A nanobody against small ribosomal subunit protein bS6

The binder covered a face of bS6 formed by beta strands and adjoining loops, where aromatic and aliphatic side chains lay among arginines and lysines. It was a nanobody (VHH) of 118 residues, numbered here sequentially along the chain rather than by an antibody scheme. Nothing was made or tested in a laboratory: every structure and binding effect is a prediction.

The target sequence was: MATTKYEVTYIIKPDIDEDNKKALVENYDKVIADNGGTMVESKDWGKRRFAYEIDKYREGTYHIMTFTADNADAVNEFSRLSKIDNAILRSMTVKLDK

The starting binder was: EVQLVESGGGLVQPGGSLRLSCAASGYSVSLYIMGWYRQAPGKGREFVAAIFGDGSTKYADSVKGRFTISRDNSKNTVYLQMNSLRAEDTAVYYCAAADLRRGLTTYWGQGTQVTVSS

Folding the sequences together gives this model.
Amino acid sequence: MATTKYEVTYIIKPDIDEDNKKALVENYDKVIADNGGTMVESKDWGKRRFAYEIDKYREGTYHIMTFTADNADAVNEFSRLSKIDNAILRSMTVKLDK
Amino acid sequence: EVQLVESGGGLVQPGGSLRLSCAASGYSVSLYIMGWYRQAPGKGREFVAAIFGDGSTKYADSVKGRFTISRDNSKNTVYLQMNSLRAEDTAVYYCAAADLRRGLTTYWGQGTQVTVSS
Repeated sequence: MATTKYEVTYIIKPDIDEDNKKALVENYDKVIADNGGTMVESKDWGKRRFAYEIDKYREGTYHIMTFTADNADAVNEFSRLSKIDNAILRSMTVKLDK
Repeated sequence: EVQLVESGGGLVQPGGSLRLSCAASGYSVSLYIMGWYRQAPGKGREFVAAIFGDGSTKYADSVKGRFTISRDNSKNTVYLQMNSLRAEDTAVYYCAAADLRRGLTTYWGQGTQVTVSS
């Protein structure tokens, strides 16, 4: 059984209010935990402007989760949910190996 | 399509400096989130620094004040200036790129070795 370190970055729409942003982040932290992930770090990297327009937005709030897992269940469930979440502009997953 | 080639690694004494380069082809570095990661022997890959499309930067706490990420759009190249190097900075350093317009695929270079030793 091999434990893998993942880094997931997701970008939240800039017009979300602070309470809804907090709940959204807590929900995705829970999604990782509920699907076999062990959270190492969940950090807000702040609102940043894009070089170009994305879905009619010029900026977004970057959030970074680093976690470990024995399989891809947590990554797969996060990916599924984030793609249908209206508050999420983009997400990416990096497999950090070891 | 997208290729990232790191260079500039080597052997350096503690307190020394190195500048790493990441030459990109296939796409413009000004359109990507560009970053540096490193992997020490026996450890996982860790974040070092990133430069975003708007020119803003982010650094790992362990390198703040010592490392500077920058880019030169005319050369399609991203740099990592590493000053005040320590033994714990010894690692293979990887350049990474993420293109927000094309679905956030992350591209990796092959890595360049940095060794800080007396």

Initially, the binder's CDR2 loop lay against target Trp45, Arg48, Arg49 and Tyr62. CDR3 reached target Phe50, Tyr52, Ile54 and the strand from Arg90 to Met92, while CDR1 and framework residues added contacts. Each candidate carried mutations chosen by a script and was compared with the working design, the best one so far.

Following S30N/L31Q/D54M, the complex showed impaired predicted binding. In CDR1, Ser30 had grazed target Ala51 and Leu31 had rested on target Tyr52, while Asp54 in CDR2 had hydrogen-bonded to the backbone of target Arg49. Methionine cannot readily replace that bond, but the candidate had no reliable placement on the target, so the cause remained uncertain.

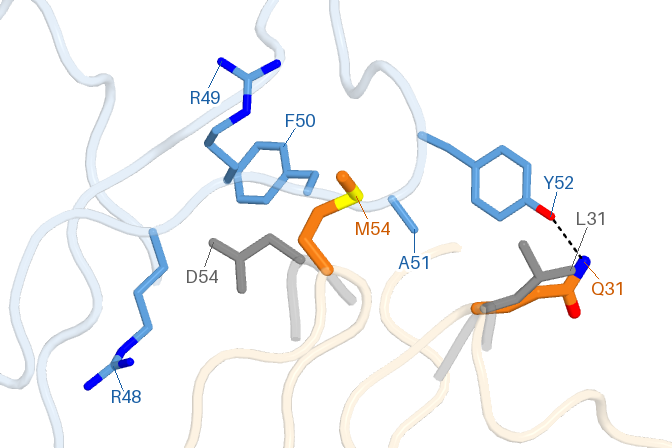
D54M and L31Q are shown near target Arg49, Ala51 and Tyr52, with old side chains gray, new ones orange and target residues blue. The close-ups each come from a single predicted structure, whose polar contacts are dashed; a bond that most other predictions lack is treated as absent in the text.

With I33Y/F52S/L104Y, the binder likely ranked below the working design. Binder Ile33 had touched target Tyr62, Phe52 had contacted target Trp45, Arg48 and Tyr62, and Leu104 had lain along target Arg90 to Met92. No dependable complex emerged. Serine may have left a gap where the ring had been, or the tyrosines may have crowded their sites.

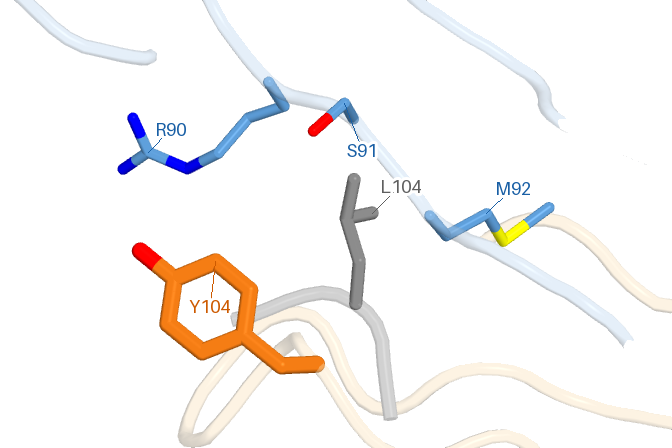
L104Y is shown beside target Arg90, Ser91 and Met92, with the variant laid onto the earlier pose.

The D54P/S56R variant's predicted binding underperformed the working design. These CDR2 positions had supplied hydrogen bonds, Asp54 to the target Arg49 backbone and Ser56 to target Arg48. The new arrangement was unresolved, but proline has no hydrogen-bonding side chain, and an arginine might be repelled by the target's own.

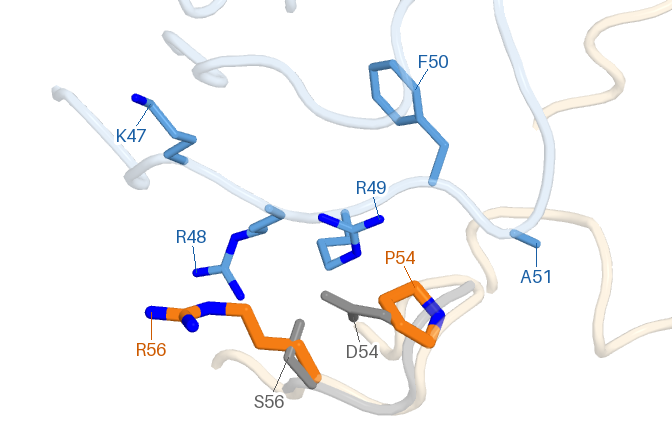
D54P and S56R are shown near target Arg48 and Arg49, with the variant laid onto the earlier pose.

All told, the F52Y/K58E variant was predicted to bind more weakly. Binder Lys58 had leaned on target Trp45, close to the like charge of target Arg48, so glutamate might seem a natural partner. Yet the binder found no convincing position. The hydroxyl added to Phe52 may have fitted poorly among target Trp45, Arg48 and Tyr62, though the mutations could not be judged separately.

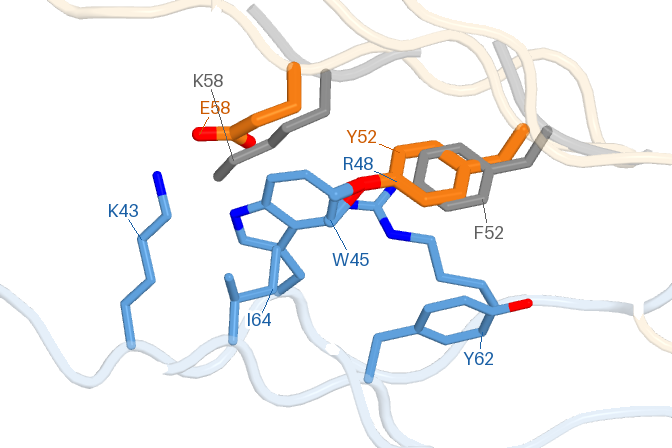
F52Y and K58E are shown with target Trp45, Arg48 and Tyr62.

With F52Y/L100I/L104F, the modelled binder held the target less firmly. In CDR3, Leu100 had nestled against target Phe50 and Ile54, its backbone bonded to target Arg90. Both CDR3 mutations kept a hydrophobic side chain but changed its shape. With the complex again uncertain, the recurring F52Y was a suspect but no more.

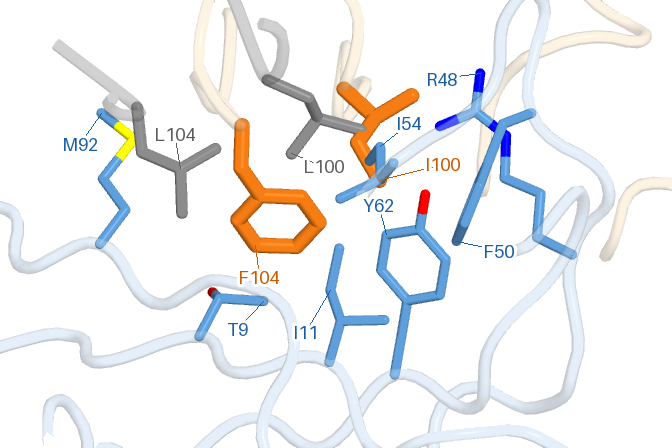
L100I and L104F are shown among target residues including Phe50, Ile54 and Met92.

K58Q greatly improved predicted binding and became part of the working design. Glutamine kept lysine's contact with target Trp45 but exchanged the like-charge encounter with target Arg48 for a hydrogen bond. The backbone of binder Thr57 also gained a bond to Arg48. This mutation came alone, so the credit was its own: a neutral amide apparently relieved repulsion while giving the arginine a partner.

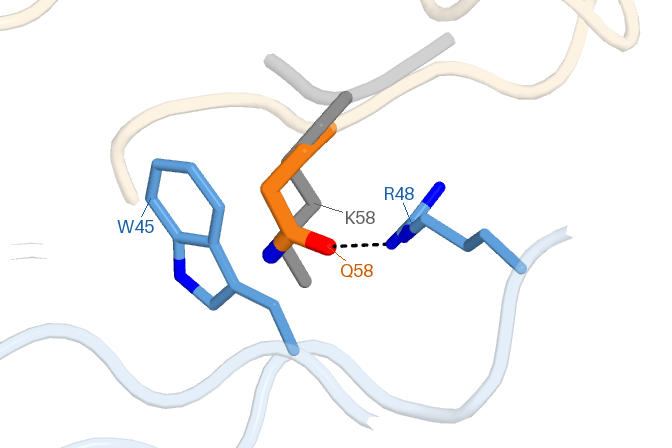
K58Q is shown beside target Trp45 and Arg48.

Following G53N/A98M/L100F, the complex showed improved predicted binding, and all three mutations were carried forward. Asn53 reached target Ala51, where glycine had made no steady contact. Leu100, by then against target Ile11 and Ile54, gave way to a phenylalanine covering target Thr9, Ile11 and Met92. Met98 only brushed Met92, less than alanine had. Binder Trp108 gained target Leu96, while Leu31 loosened from target Tyr52 and Leu104 left target Ser91 and Met92. Broader coverage of the strands by the ring was a plausible, unisolated reason.

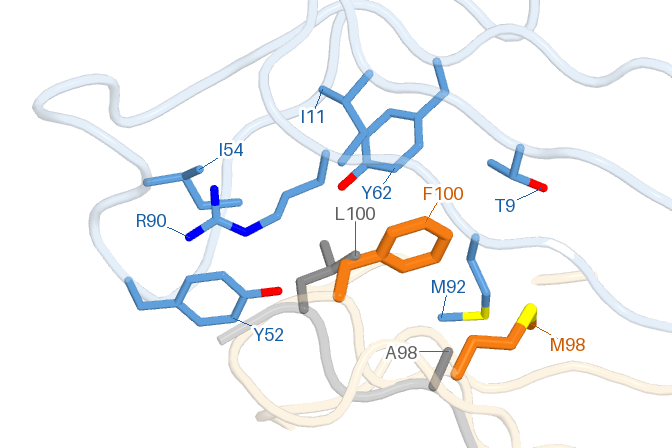
L100F and A98M are shown among target residues including Thr9, Ile11 and Met92.

With L31F/F52K/L104F, the binder likely ranked far below the working design. Binder Leu31 had only skimmed target Tyr52, and Leu104 had rested on target Arg90. No trustworthy complex was obtained. F52K was the most suspicious change, since it replaced a well-surrounded ring with a positive charge beside target Arg48.

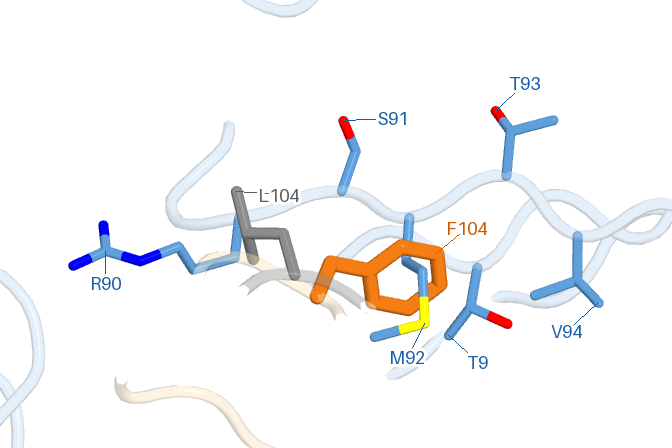
L104F is shown along target Arg90 to Val94, with the variant laid onto the earlier pose.

The Q58M/R101H/L104F variant's predicted binding fell short of the working design. Met58 still met target Trp45 but lost glutamine's hydrogen bond to target Arg48. In CDR3, His101 and Phe104 kept their predecessors' contacts with target Tyr52 and Arg90, respectively, and Met98 settled onto target Met92. The missing bond was the clearest loss, suggesting that position 58 benefited from polarity as well as from shedding its positive charge.

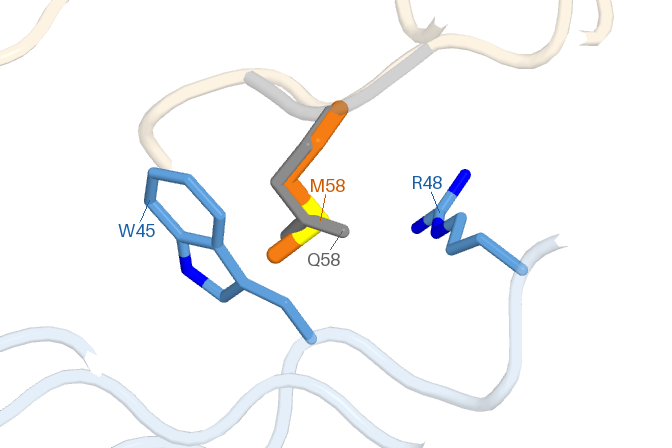
Q58M is shown beside target Trp45 and Arg48.

All told, the M34V variant was predicted to bind about as well as the working design, and it was not adopted. Neither side chain at this CDR1 position made steady contact with the target. Binder Met98 drew closer to target Met92, evidently without an appreciable net benefit.

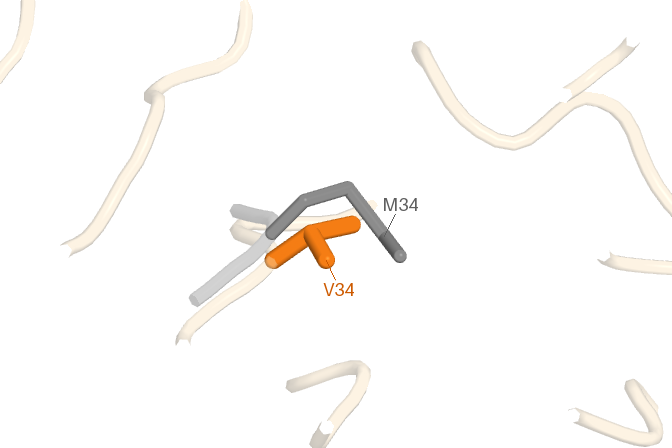
M34V is shown with no target residue close enough to be drawn.

With Y32L/I33L, the modelled binder held the target more firmly, and this became the working design. Position 32 stayed clear of the target, and Leu33 touched target Tyr62 as isoleucine had. The differences lay elsewhere: binder Asn53 gained a hydrogen bond to the target Ala51 backbone, Met98 engaged target Met92, and framework Asp61 no longer sat near the like charge of target Glu41. The CDR1 mutations may therefore have acted indirectly, by adjusting how the binder sat.

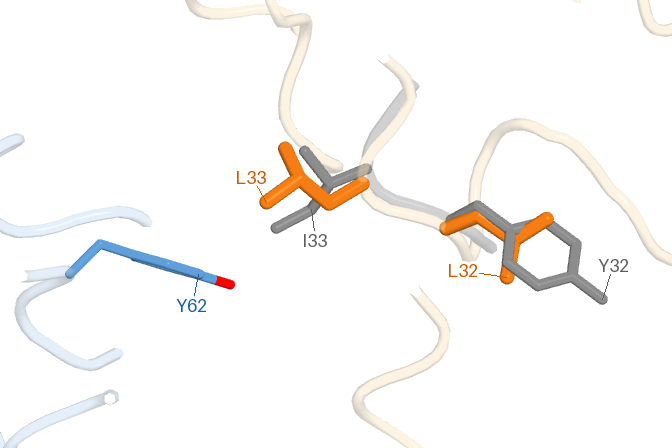
I33L and Y32L are shown with target Tyr62.

F52W/M98I greatly weakened predicted binding. Binder Phe52 had fitted among target Trp45, Arg48 and Tyr62, and Met98 had lain against target Met92. Tryptophan may have been too bulky, or branched isoleucine a poor substitute for flexible methionine, but there was no credible complex in which to tell.

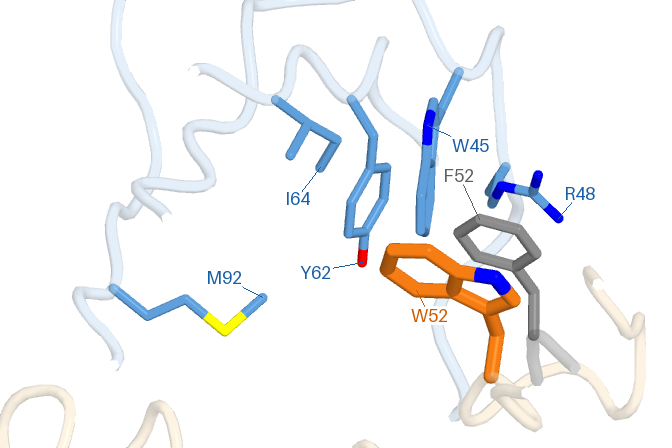
F52W is shown among target residues including Trp45, Arg48 and Tyr62.

Following R101W, the complex showed impaired predicted binding. Arginine had rested on target Tyr52, and tryptophan spread onto target Phe50 and Ile54 too. Binder Tyr27 and Leu31 also engaged target Tyr52, and Leu104 shifted from target Arg90 to Met92. However, binder Leu33 lost target Tyr62 and Asn53 lost target Phe50. The larger ring seemed to win local contacts at the expense of the fit elsewhere.

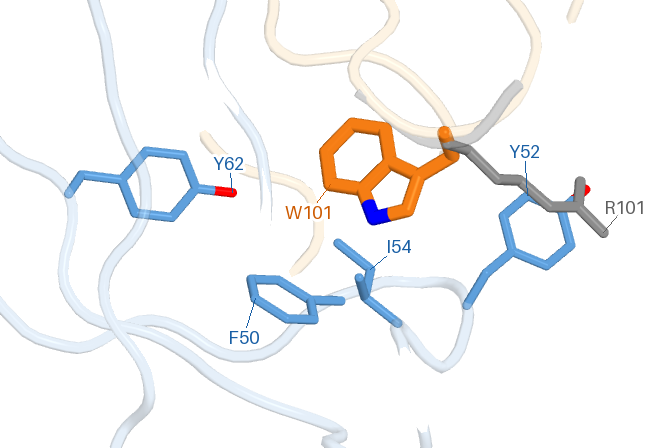
R101W is shown with target Phe50, Tyr52, Ile54 and Tyr62.

With F52Y/Q58E/F100I, the binder likely ranked far below the working design. The mutations altered the ring beside target Tyr62, the amide bonded to target Arg48, and the ring that now spanned target Thr9, Ile11, Ser91 and Met92. The binder could not be placed with confidence. Glutamate at position 58 had only ever appeared alongside F52Y, so its own effect remained unknown.

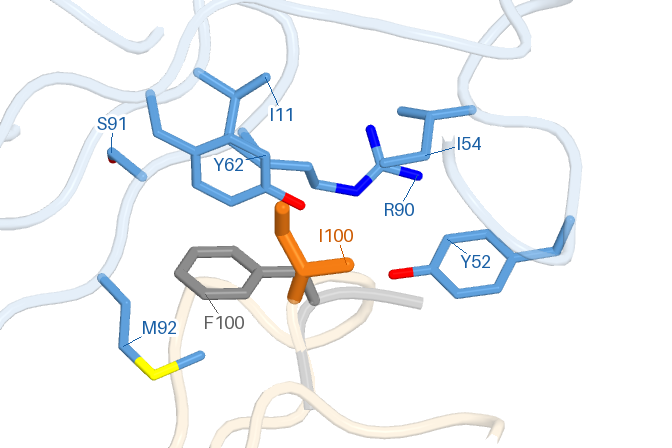
F100I is shown near target Ile11, Ser91 and Met92, with the variant laid onto the earlier pose.

The L31R/L104I variant's predicted binding lagged far behind the working design. Leu31 had grazed target Ala51 and Tyr52, and arginine grazed only Tyr52. Ile104 gave up leucine's contact with target Arg90 and scarcely reached target Met92. Target Tyr62 lost binder Leu33 but gained Phe100. These modest shifts did not fully explain so large a drop.

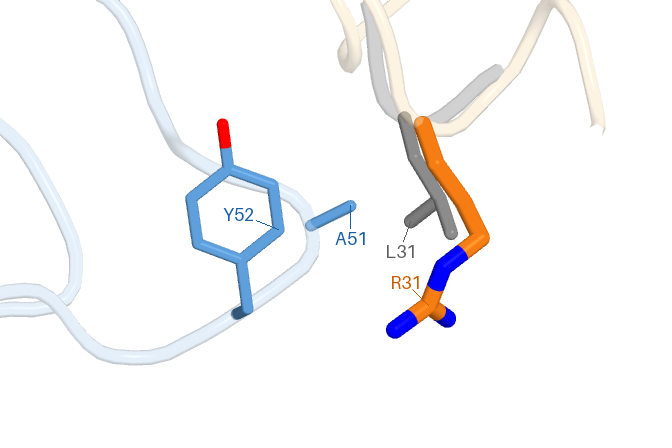
L31R is shown beside target Ala51 and Tyr52.

All told, the S30F/A50L/N53P variant was predicted to bind much more weakly. Phe30, like serine, only brushed target Ala51, and Leu50 lost alanine's light touch on target Trp45. Pro53 stayed against Ala51 but lost asparagine's hydrogen bond there and its contact with target Phe50. Binder Phe52 parted from target Trp45, Leu33 left target Tyr62, and Asp61 again approached target Glu41. Together these changes suggested a displaced CDR2.

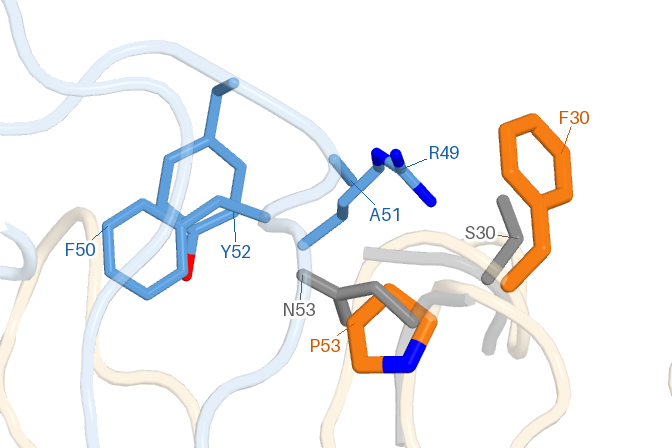
N53P and S30F are shown near target Phe50, Ala51 and Tyr52.

The best design overall carried Y32L/I33L/G53N/K58Q/A98M/L100F. It had a confidently modelled interface and was predicted to bind far better than the starting nanobody.

Its sequence was: EVQLVESGGGLVQPGGSLRLSCAASGYSVSLLLMGWYRQAPGKGREFVAAIFNDGSTQYADSVKGRFTISRDNSKNTVYLQMNSLRAEDTAVYYCAAMDFRRGLTTYWGQGTQVTVSS

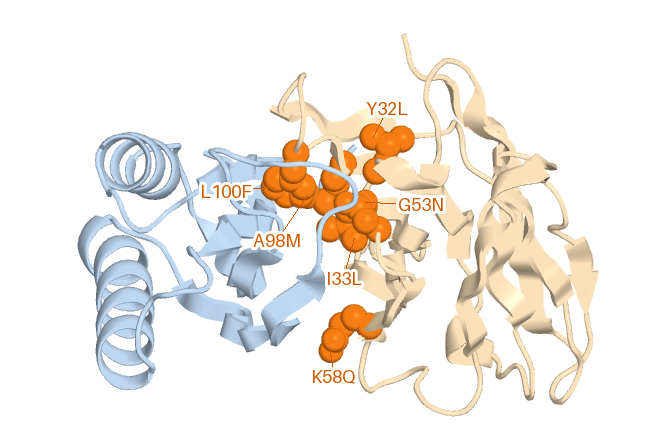
The whole final complex is shown with the target pale blue, the binder pale orange and side chains that differ from the start as orange spheres.

For this target, the predictions favored neutral hydrogen-bonding partners around its Arg48, most clearly binder Gln58, accompanied by Ser56 and the Thr57 backbone. Binder Asn53 and Asp54 bonded to the target backbone at Ala51 and Arg49. Hydrophobic side chains carried much of the rest: binder Phe52 among target Trp45, Arg48 and Tyr62, Leu33 on Tyr62, Phe100 across Thr9, Ile11 and Met92, Met98 on Met92, and Leu104 against Arg90. The framework contributed too, with binder Tyr37 bonded to target Glu7, Asp61 paired with target Lys43, Phe47 on target Trp45, and Arg45 and Trp108 against target Leu96.

The predictions argued against lysine at binder position 58 and tryptophan at 101. More tentatively, because these changes never came alone, they argued against proline in CDR2 and against replacing binder Phe52 or Leu104. They favored a snug fit with polar groups satisfied over extra bulk that disturbed neighboring contacts.